Mutating an antibody Fv against an archaeal DUF211 protein

The site on this archaeal DUF211 domain-containing protein posed a mixed chemical problem. Nonpolar side chains lay among charged ones, most of them acidic, and beside strand backbone that was open to hydrogen bonding. An antibody Fv had to cover the nonpolar surface without leaving polar groups buried and unpaired. Every structure and binding effect described here was computed, not measured.

Target sequence: MAKGLIRIVLDILKPHEPTLPYFAKFLSEVNGVEGVNITLMEIDKETENIKVTMQGNDLNFEEISNAIEQYGGSIHSVDEVVAGKTMVEEVTTPQD

Starting Fv: VH: EVQLVESGGGLVQPGGSLRLSCAASGFTFSSKGMSWVRQAPGKGLEWVATISADGSSTYYLDSVKGRFTISRDSSKNTLYLQMNSLRAEDTAVYYCAPIVFGLDAYWGQGTLVTVSS VL: DIQMTQSPSSLSASVGDRVTITCKASQNIQLLLAWYQQKPGKAPKTLIYLASKLQTGVPSRFSGSGSGTDFTLTISSLQPEDFATYFCLQVLSVPYTFGQGTKVEIK

Binder residues carry H: or L: for the heavy or light chain, and target residues have no prefix. Numbering is sequential along each chain.

In the starting model, CDR-H3 made backbone hydrogen bonds with H76 and V78, and H:K32 paired with D11 and D79. Light-chain leucines covered L5, F61, I75, V78 and V81, while L:K53 formed a salt bridge with E69. Each candidate was compared with the parent sequence, meaning the best design up to that point.

Candidate 1, L:Y49T, came out behind in the prediction. This framework tyrosine had only grazed I75 and H76, yet with threonine the Fv could not be placed reliably. The ring may have supported neighboring loops in a way that a short, branched side chain could not.

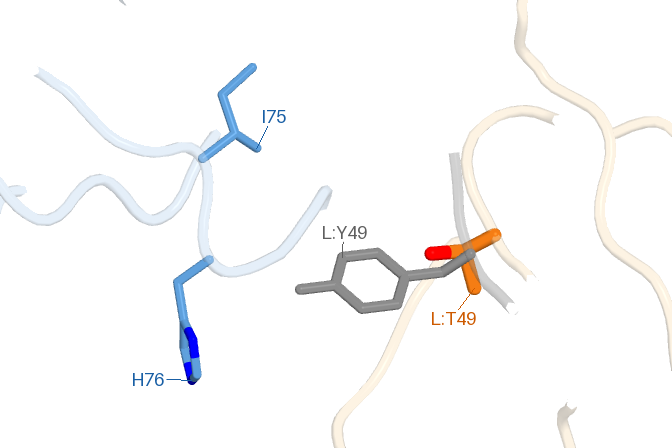
L:Y49T beside I75 and H76, with the old side chain gray, the new one orange and target residues blue. In every panel, a dashed line is a polar contact in that particular model; the text counts only contacts that most of the models share.

Candidate 2, H:K32T/H:G33F, was predicted to destabilize the complex severely. In CDR-H1, H:K32 had made salt bridges with D11 and D79 and a hydrogen bond to S77, while H:G33 had skimmed D79. No dependable binding geometry emerged. Lost charge pairing or crowding by the new ring could each have been responsible.

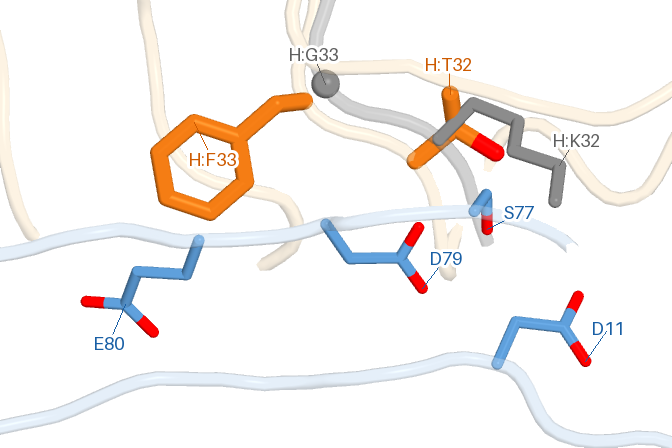
H:K32T/H:G33F with target residues D11, S77, D79 and E80.

Candidate 3, H:V100I/L:L32N/L:Y96F, fell far behind in the prediction. H:V100 in CDR-H3 had rested against V78, D79 and E80, L:L32 in CDR-L1 had covered L5, F61 and V81, and L:Y96 in CDR-L3 had hydrogen-bonded to the V81 backbone. The new contacts were uncertain. Placing an amide on a nonpolar patch and removing the tyrosine hydroxyl both seemed costly, but neither was tested alone.

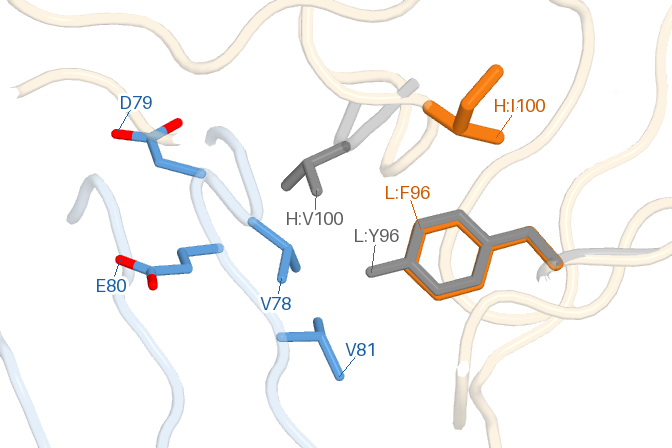
H:V100I/L:Y96F near V78, D79, E80 and V81, with the variant laid onto the parent's pose.

Candidate 4, L:L92V/L:V94W, was predicted to be deleterious, so the starting design remained the parent sequence. In CDR-L3, L:L92 had leaned on L5 and L:V94 had just reached K3. The model did not settle on a binding mode. Valine may have been too short to cover L5, or tryptophan too large for its surroundings.

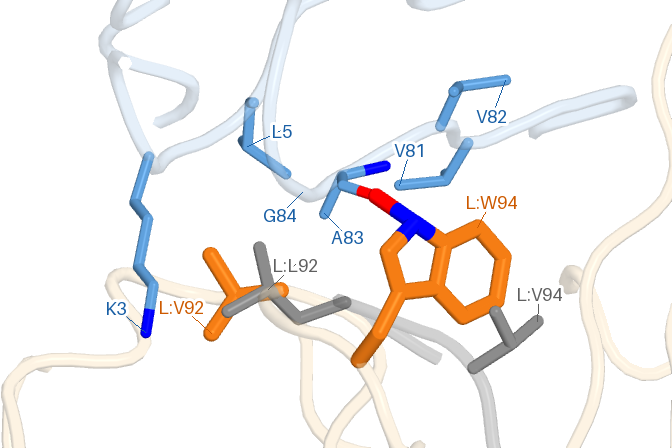
L:L92V/L:V94W with K3, L5 and the stretch from V81 to G84.

Candidate 5, L:L92F/L:S93D, was predicted to stabilize the complex and became the parent sequence. Where leucine had met only L5, L:F92 spread across K3, G4, L5 and A83. L:S93 had made glancing contact with K3 and A83, whereas L:D93 formed a salt bridge with K3 and packed against A83. Both the broader nonpolar face and the complementary charge plausibly helped, though their shares could not be separated.

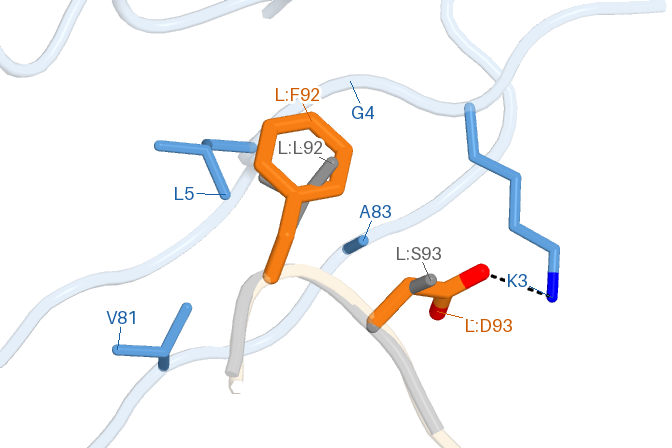
L:L92F/L:S93D among K3, G4, L5, V81 and A83.

Candidate 6, H:V100Y/H:L103F, was predicted to be neutral and was not kept. In CDR-H3, tyrosine exchanged the valine's packing against V78 and D79 for a faint contact with V78. H:F103 retained the backbone hydrogen bond with H76 and added packing against that residue. A loss and a gain may have cancelled.

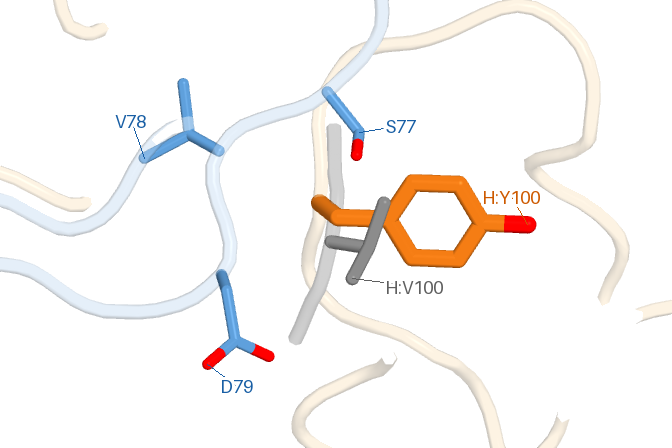
H:V100Y beside S77, V78 and D79.

Candidate 7, L:L31S/L:F92R, was predicted to be strongly deleterious. L:L31 in CDR-L1 had lain against the helical residues F61 and E62, and L:F92 had covered K3, G4, L5 and A83. The mutant had no trustworthy placement. Serine probably left F61 less covered, and arginine would have brought positive charge toward K3, so either could have done the damage.

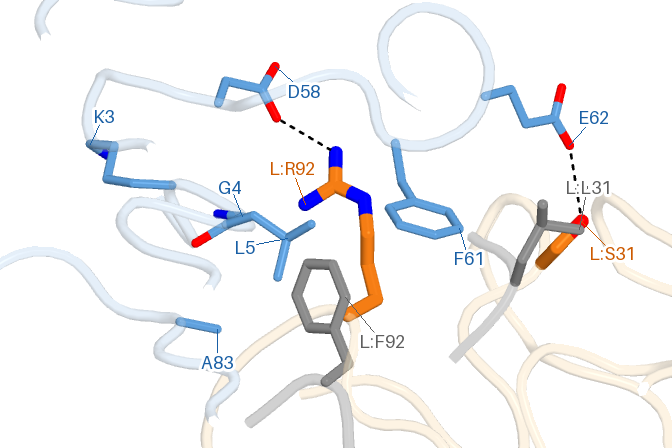
L:L31S/L:F92R with target residues including K3, L5, F61, E62 and A83.

Candidate 8, L:V91D/L:V94I, trailed the parent sequence in the prediction. In CDR-L3, position 91 stayed in marginal contact with V81, and position 94 had no lasting target contact before or after. The contacts did not explain the result, although a carboxylate would be costly if position 91 was partly buried.

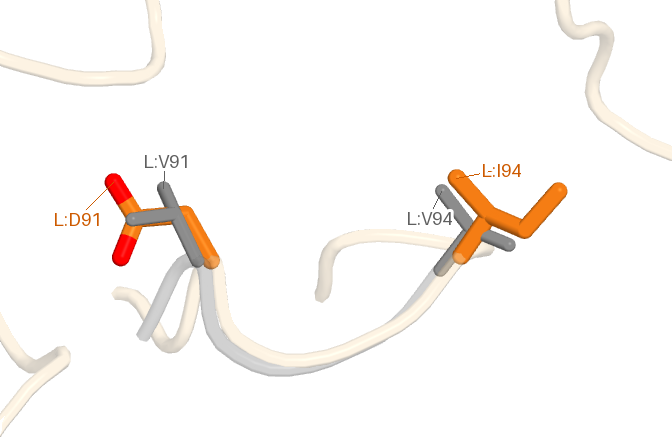
L:V91D/L:V94I, with no target residue close enough to be drawn.

Candidate 9, L:V91M/L:D93V, was predicted to destabilize the complex. Methionine brushed V81 much as valine had. L:V93 still packed against A83 but could not form the salt bridge with K3. That loss was the clearest change and suggested a role for the aspartate's charge, though the methionine might also have contributed.

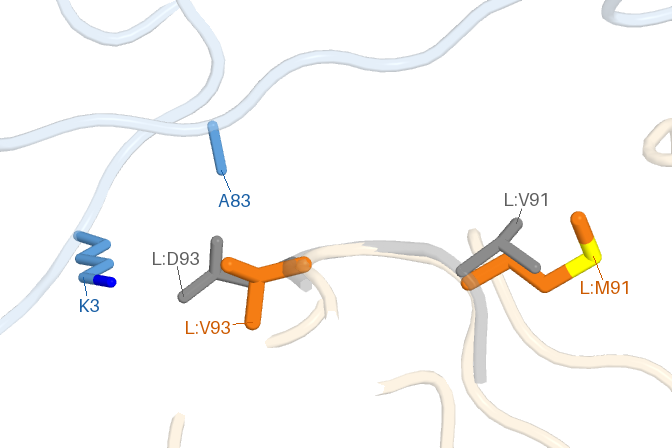
L:V91M/L:D93V near K3 and A83.

Candidate 10, L:Y49F, came out ahead in the prediction and was carried forward. Phenylalanine bordered I75 and H76 as lightly as tyrosine had, so the contacts gave no explanation. Taken with L:Y49T, the result suggested that this framework position suited an aromatic ring without a hydroxyl, perhaps because the hydroxyl was shielded from water with no good partner.

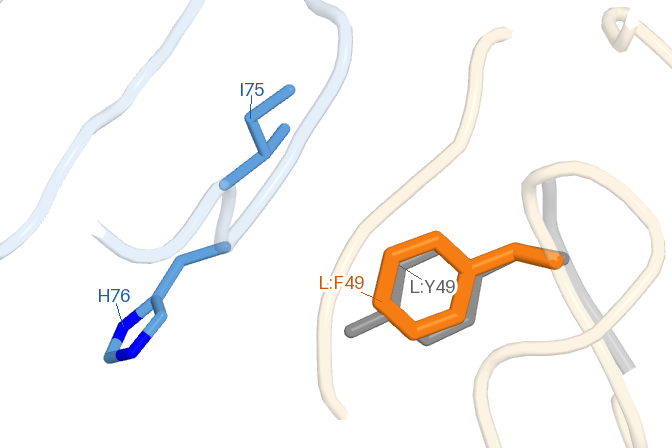
L:Y49F next to I75 and H76.

Candidate 11, H:F101Y/L:L50Q, was predicted to be highly destabilizing. H:F101 in CDR-H3 had packed against V78 and hydrogen-bonded to it through the backbone, while L:L50 in CDR-L2 had sat on F61, I75 and V78. The bound arrangement became uncertain. A polar glutamine seemed poorly matched to that hydrophobic cluster, but an effect of the added tyrosine hydroxyl could not be excluded.

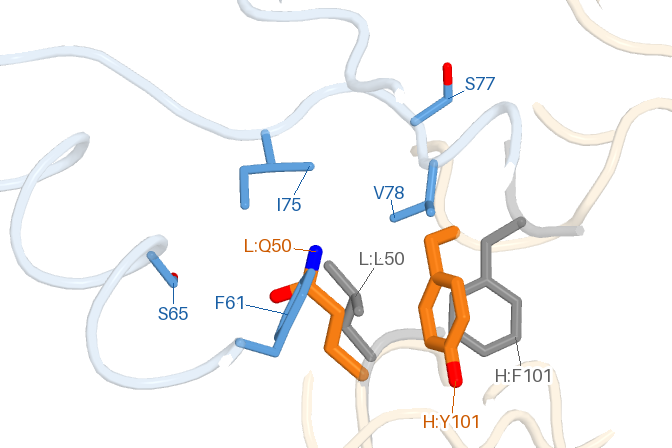
H:F101Y/L:L50Q with F61, S65, I75, S77 and V78.

Candidate 12, H:S31T/H:K32I, came out behind in the prediction. Isoleucine lost the lysine's salt bridges with D11 and D79 and its hydrogen bond to S77, keeping only a weak contact with D79. H:T31 skirted D11 and D79, where serine had skirted D79 alone. A new hydrogen bond from H:S57 to E80 apparently did not compensate. As in candidate 2, the likely lesson was that this acidic patch favored a positive partner.

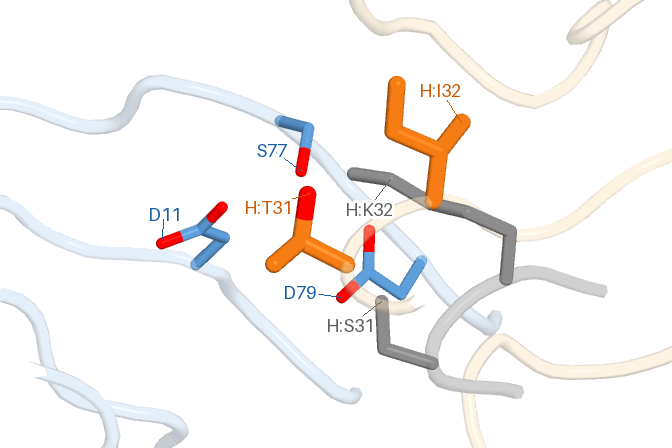
H:S31T/H:K32I beside D11, S77 and D79.

Candidate 13, H:V100L, came out about level in the prediction, and the parent sequence kept its valine. Packing at this CDR-H3 position moved from V78 and D79 to E80. The longer side chain seemed to trade one patch of the strand for another of similar value.

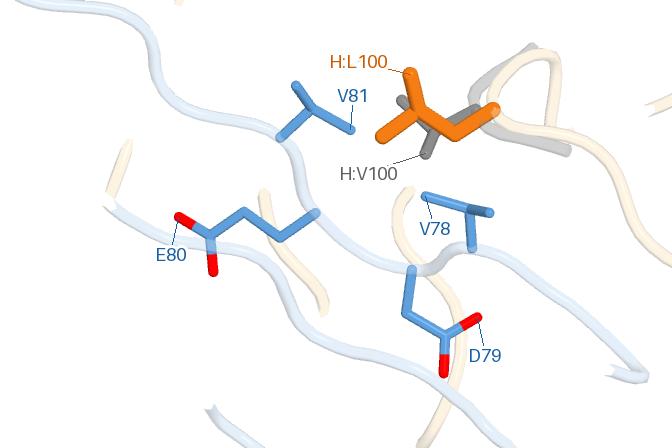
H:V100L along V78, D79, E80 and V81.

Candidate 14, H:F101L/L:Q30R/L:L32M, was predicted to be severely deleterious. H:F101 had engaged V78 through packing and a backbone hydrogen bond. In CDR-L1, L:Q30 had hydrogen-bonded to the backbone of L59 and F61, and L:L32 had nestled against L5, F61 and V81. No reliable complex was obtained. Arginine may not have reproduced the glutamine's geometry, and flexible methionine may have fitted less well than leucine, but the cause remained unassigned.

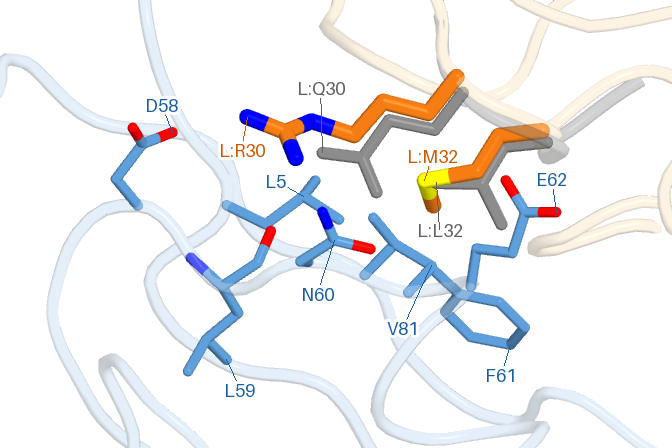
L:Q30R/L:L32M near L5, L59, F61 and V81, with the variant overlaid on the parent's pose.

Candidate 15, H:S52Y/H:Y59R/L:Q27R, was predicted to be beneficial, and all three mutations entered the parent sequence. In CDR-H2, H:Y52 packed against E80, whereas serine had made no persistent contact. H:R59 gave up the tyrosine's slight contact with V82 and found no steady partner. In CDR-L1, L:R27 turned a passing contact with K3 into a hydrogen bond to its backbone. Longer reach may have helped, as may extra positive charge near an acidic target, but no mutation was isolated.

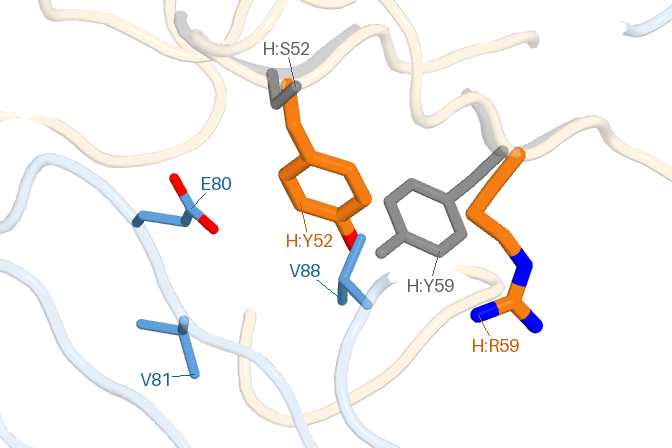
H:S52Y/H:Y59R near E80, V81 and V88, with the old binder laid onto the new pose.

Candidate 16, H:V100L/H:F101G, was predicted to stabilize the complex and was adopted. H:L100 packed against V78 and E80, where valine had reached only V78. In this parent H:F101 had been only loosely in touch with S77 and V78, and glycine restored the backbone hydrogen bond with V78. Its flexibility may have let CDR-H3 align with the strand. The earlier neutral prediction for H:V100L pointed toward glycine or the combination, although that test used a different parent.

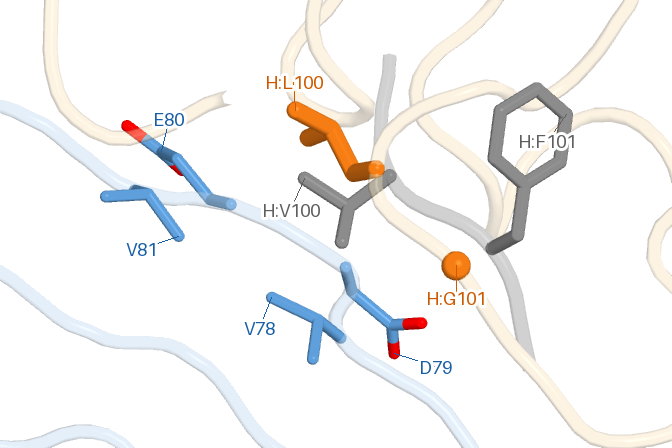
H:V100L/H:F101G against V78, D79, E80 and V81.

Candidate 17, L:F92P, came out far behind in the prediction. Phenylalanine had covered G4 and L5, but proline only grazed L5, V81 and A83, and neighboring L:D93 lost its packing against A83. New packing of L:Q30 against N60 and a hydrogen bond from L:S67 to E62 did not make up the difference. Proline removed a broad contact surface and probably also distorted CDR-L3 by restricting its backbone.

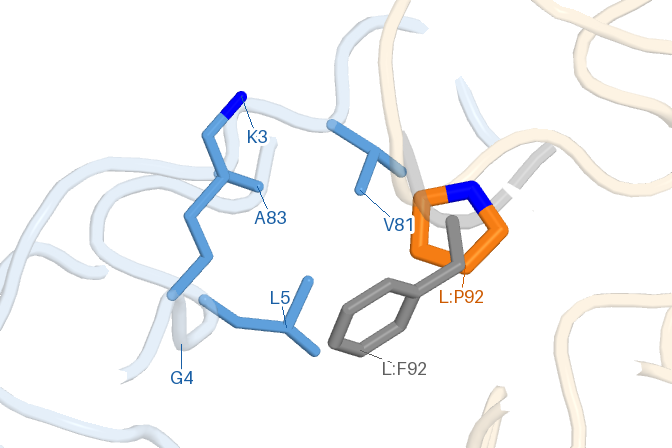
L:F92P among K3, G4, L5, V81 and A83.

Candidate 18, L:Q30N/L:V91G/L:D93T, was predicted to destabilize the complex greatly. L:Q30 had bonded to the backbone of L59 and F61 while resting on F61, L:V91 had lightly met V81, and L:D93 had paired with K3 and packed against A83. The mutant's position on the target was unresolved. A shorter amide, a looser loop and a lost negative charge were all possible causes.

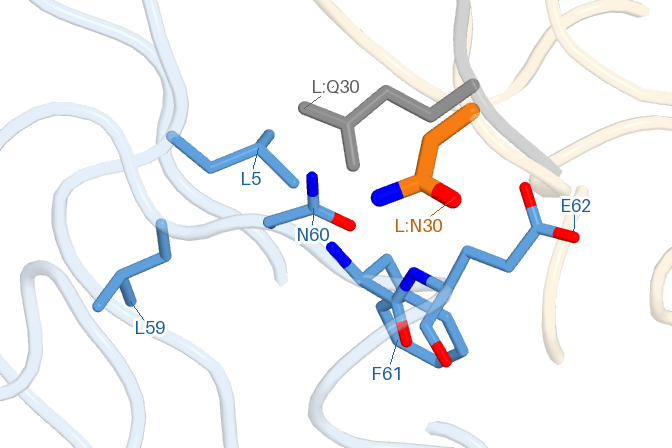
L:Q30N near L5, L59, N60, F61 and E62, with the variant superimposed on the parent's pose.

The best design was candidate 16, which came out far ahead of the start in the prediction and had a confidently modelled interface. It carried H:S52Y/H:Y59R/H:V100L/H:F101G and L:Q27R/L:Y49F/L:L92F/L:S93D.

Final Fv: VH: EVQLVESGGGLVQPGGSLRLSCAASGFTFSSKGMSWVRQAPGKGLEWVATIYADGSSTRYLDSVKGRFTISRDSSKNTLYLQMNSLRAEDTAVYYCAPILGGLDAYWGQGTLVTVSS VL: DIQMTQSPSSLSASVGDRVTITCKASRNIQLLLAWYQQKPGKAPKTLIFLASKLQTGVPSRFSGSGSGTDFTLTISSLQPEDFATYFCLQVFDVPYTFGQGTKVEIK

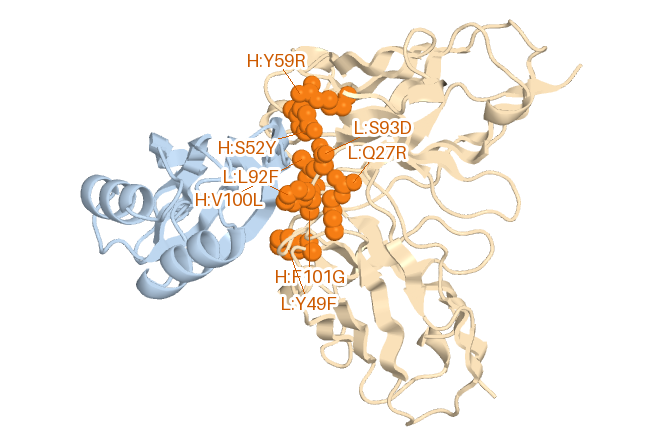
The whole final complex, with the target pale blue, the binder pale orange and side chains that differ from the start as orange spheres.

Overall, the predictions favored nonpolar light-chain side chains over the target's hydrophobic surface. Leucines at L:31, L:32 and L:50 surrounded F61, and phenylalanines at L:92 and L:49 lay against G4 and L5 and against H76, respectively. Along the strand, the favored CDR-H3 offered backbone hydrogen bonds from a flexible H:G101 to V78 and from H:L103 to H76, with an aliphatic side chain at H:100 and the ring of H:Y52 packing against E80.

Around this core, the predictions favored matched polar groups: lysine at H:32 for S77 and D79, aspartate at L:93 for K3, and glutamine at L:30 for the backbone of L59 and F61. The salt bridge from L:K53 to E69 persisted but was never tested, nor was the possible repulsion between H:D54 and nearby E80. The changes to avoid, on these predictions, were proline at L:92 and threonine at L:49. Less certainly, because the mutations came in groups, they also included making the contacting leucines polar, replacing L:Q30 or L:V91, and removing the charge at H:32 or L:93.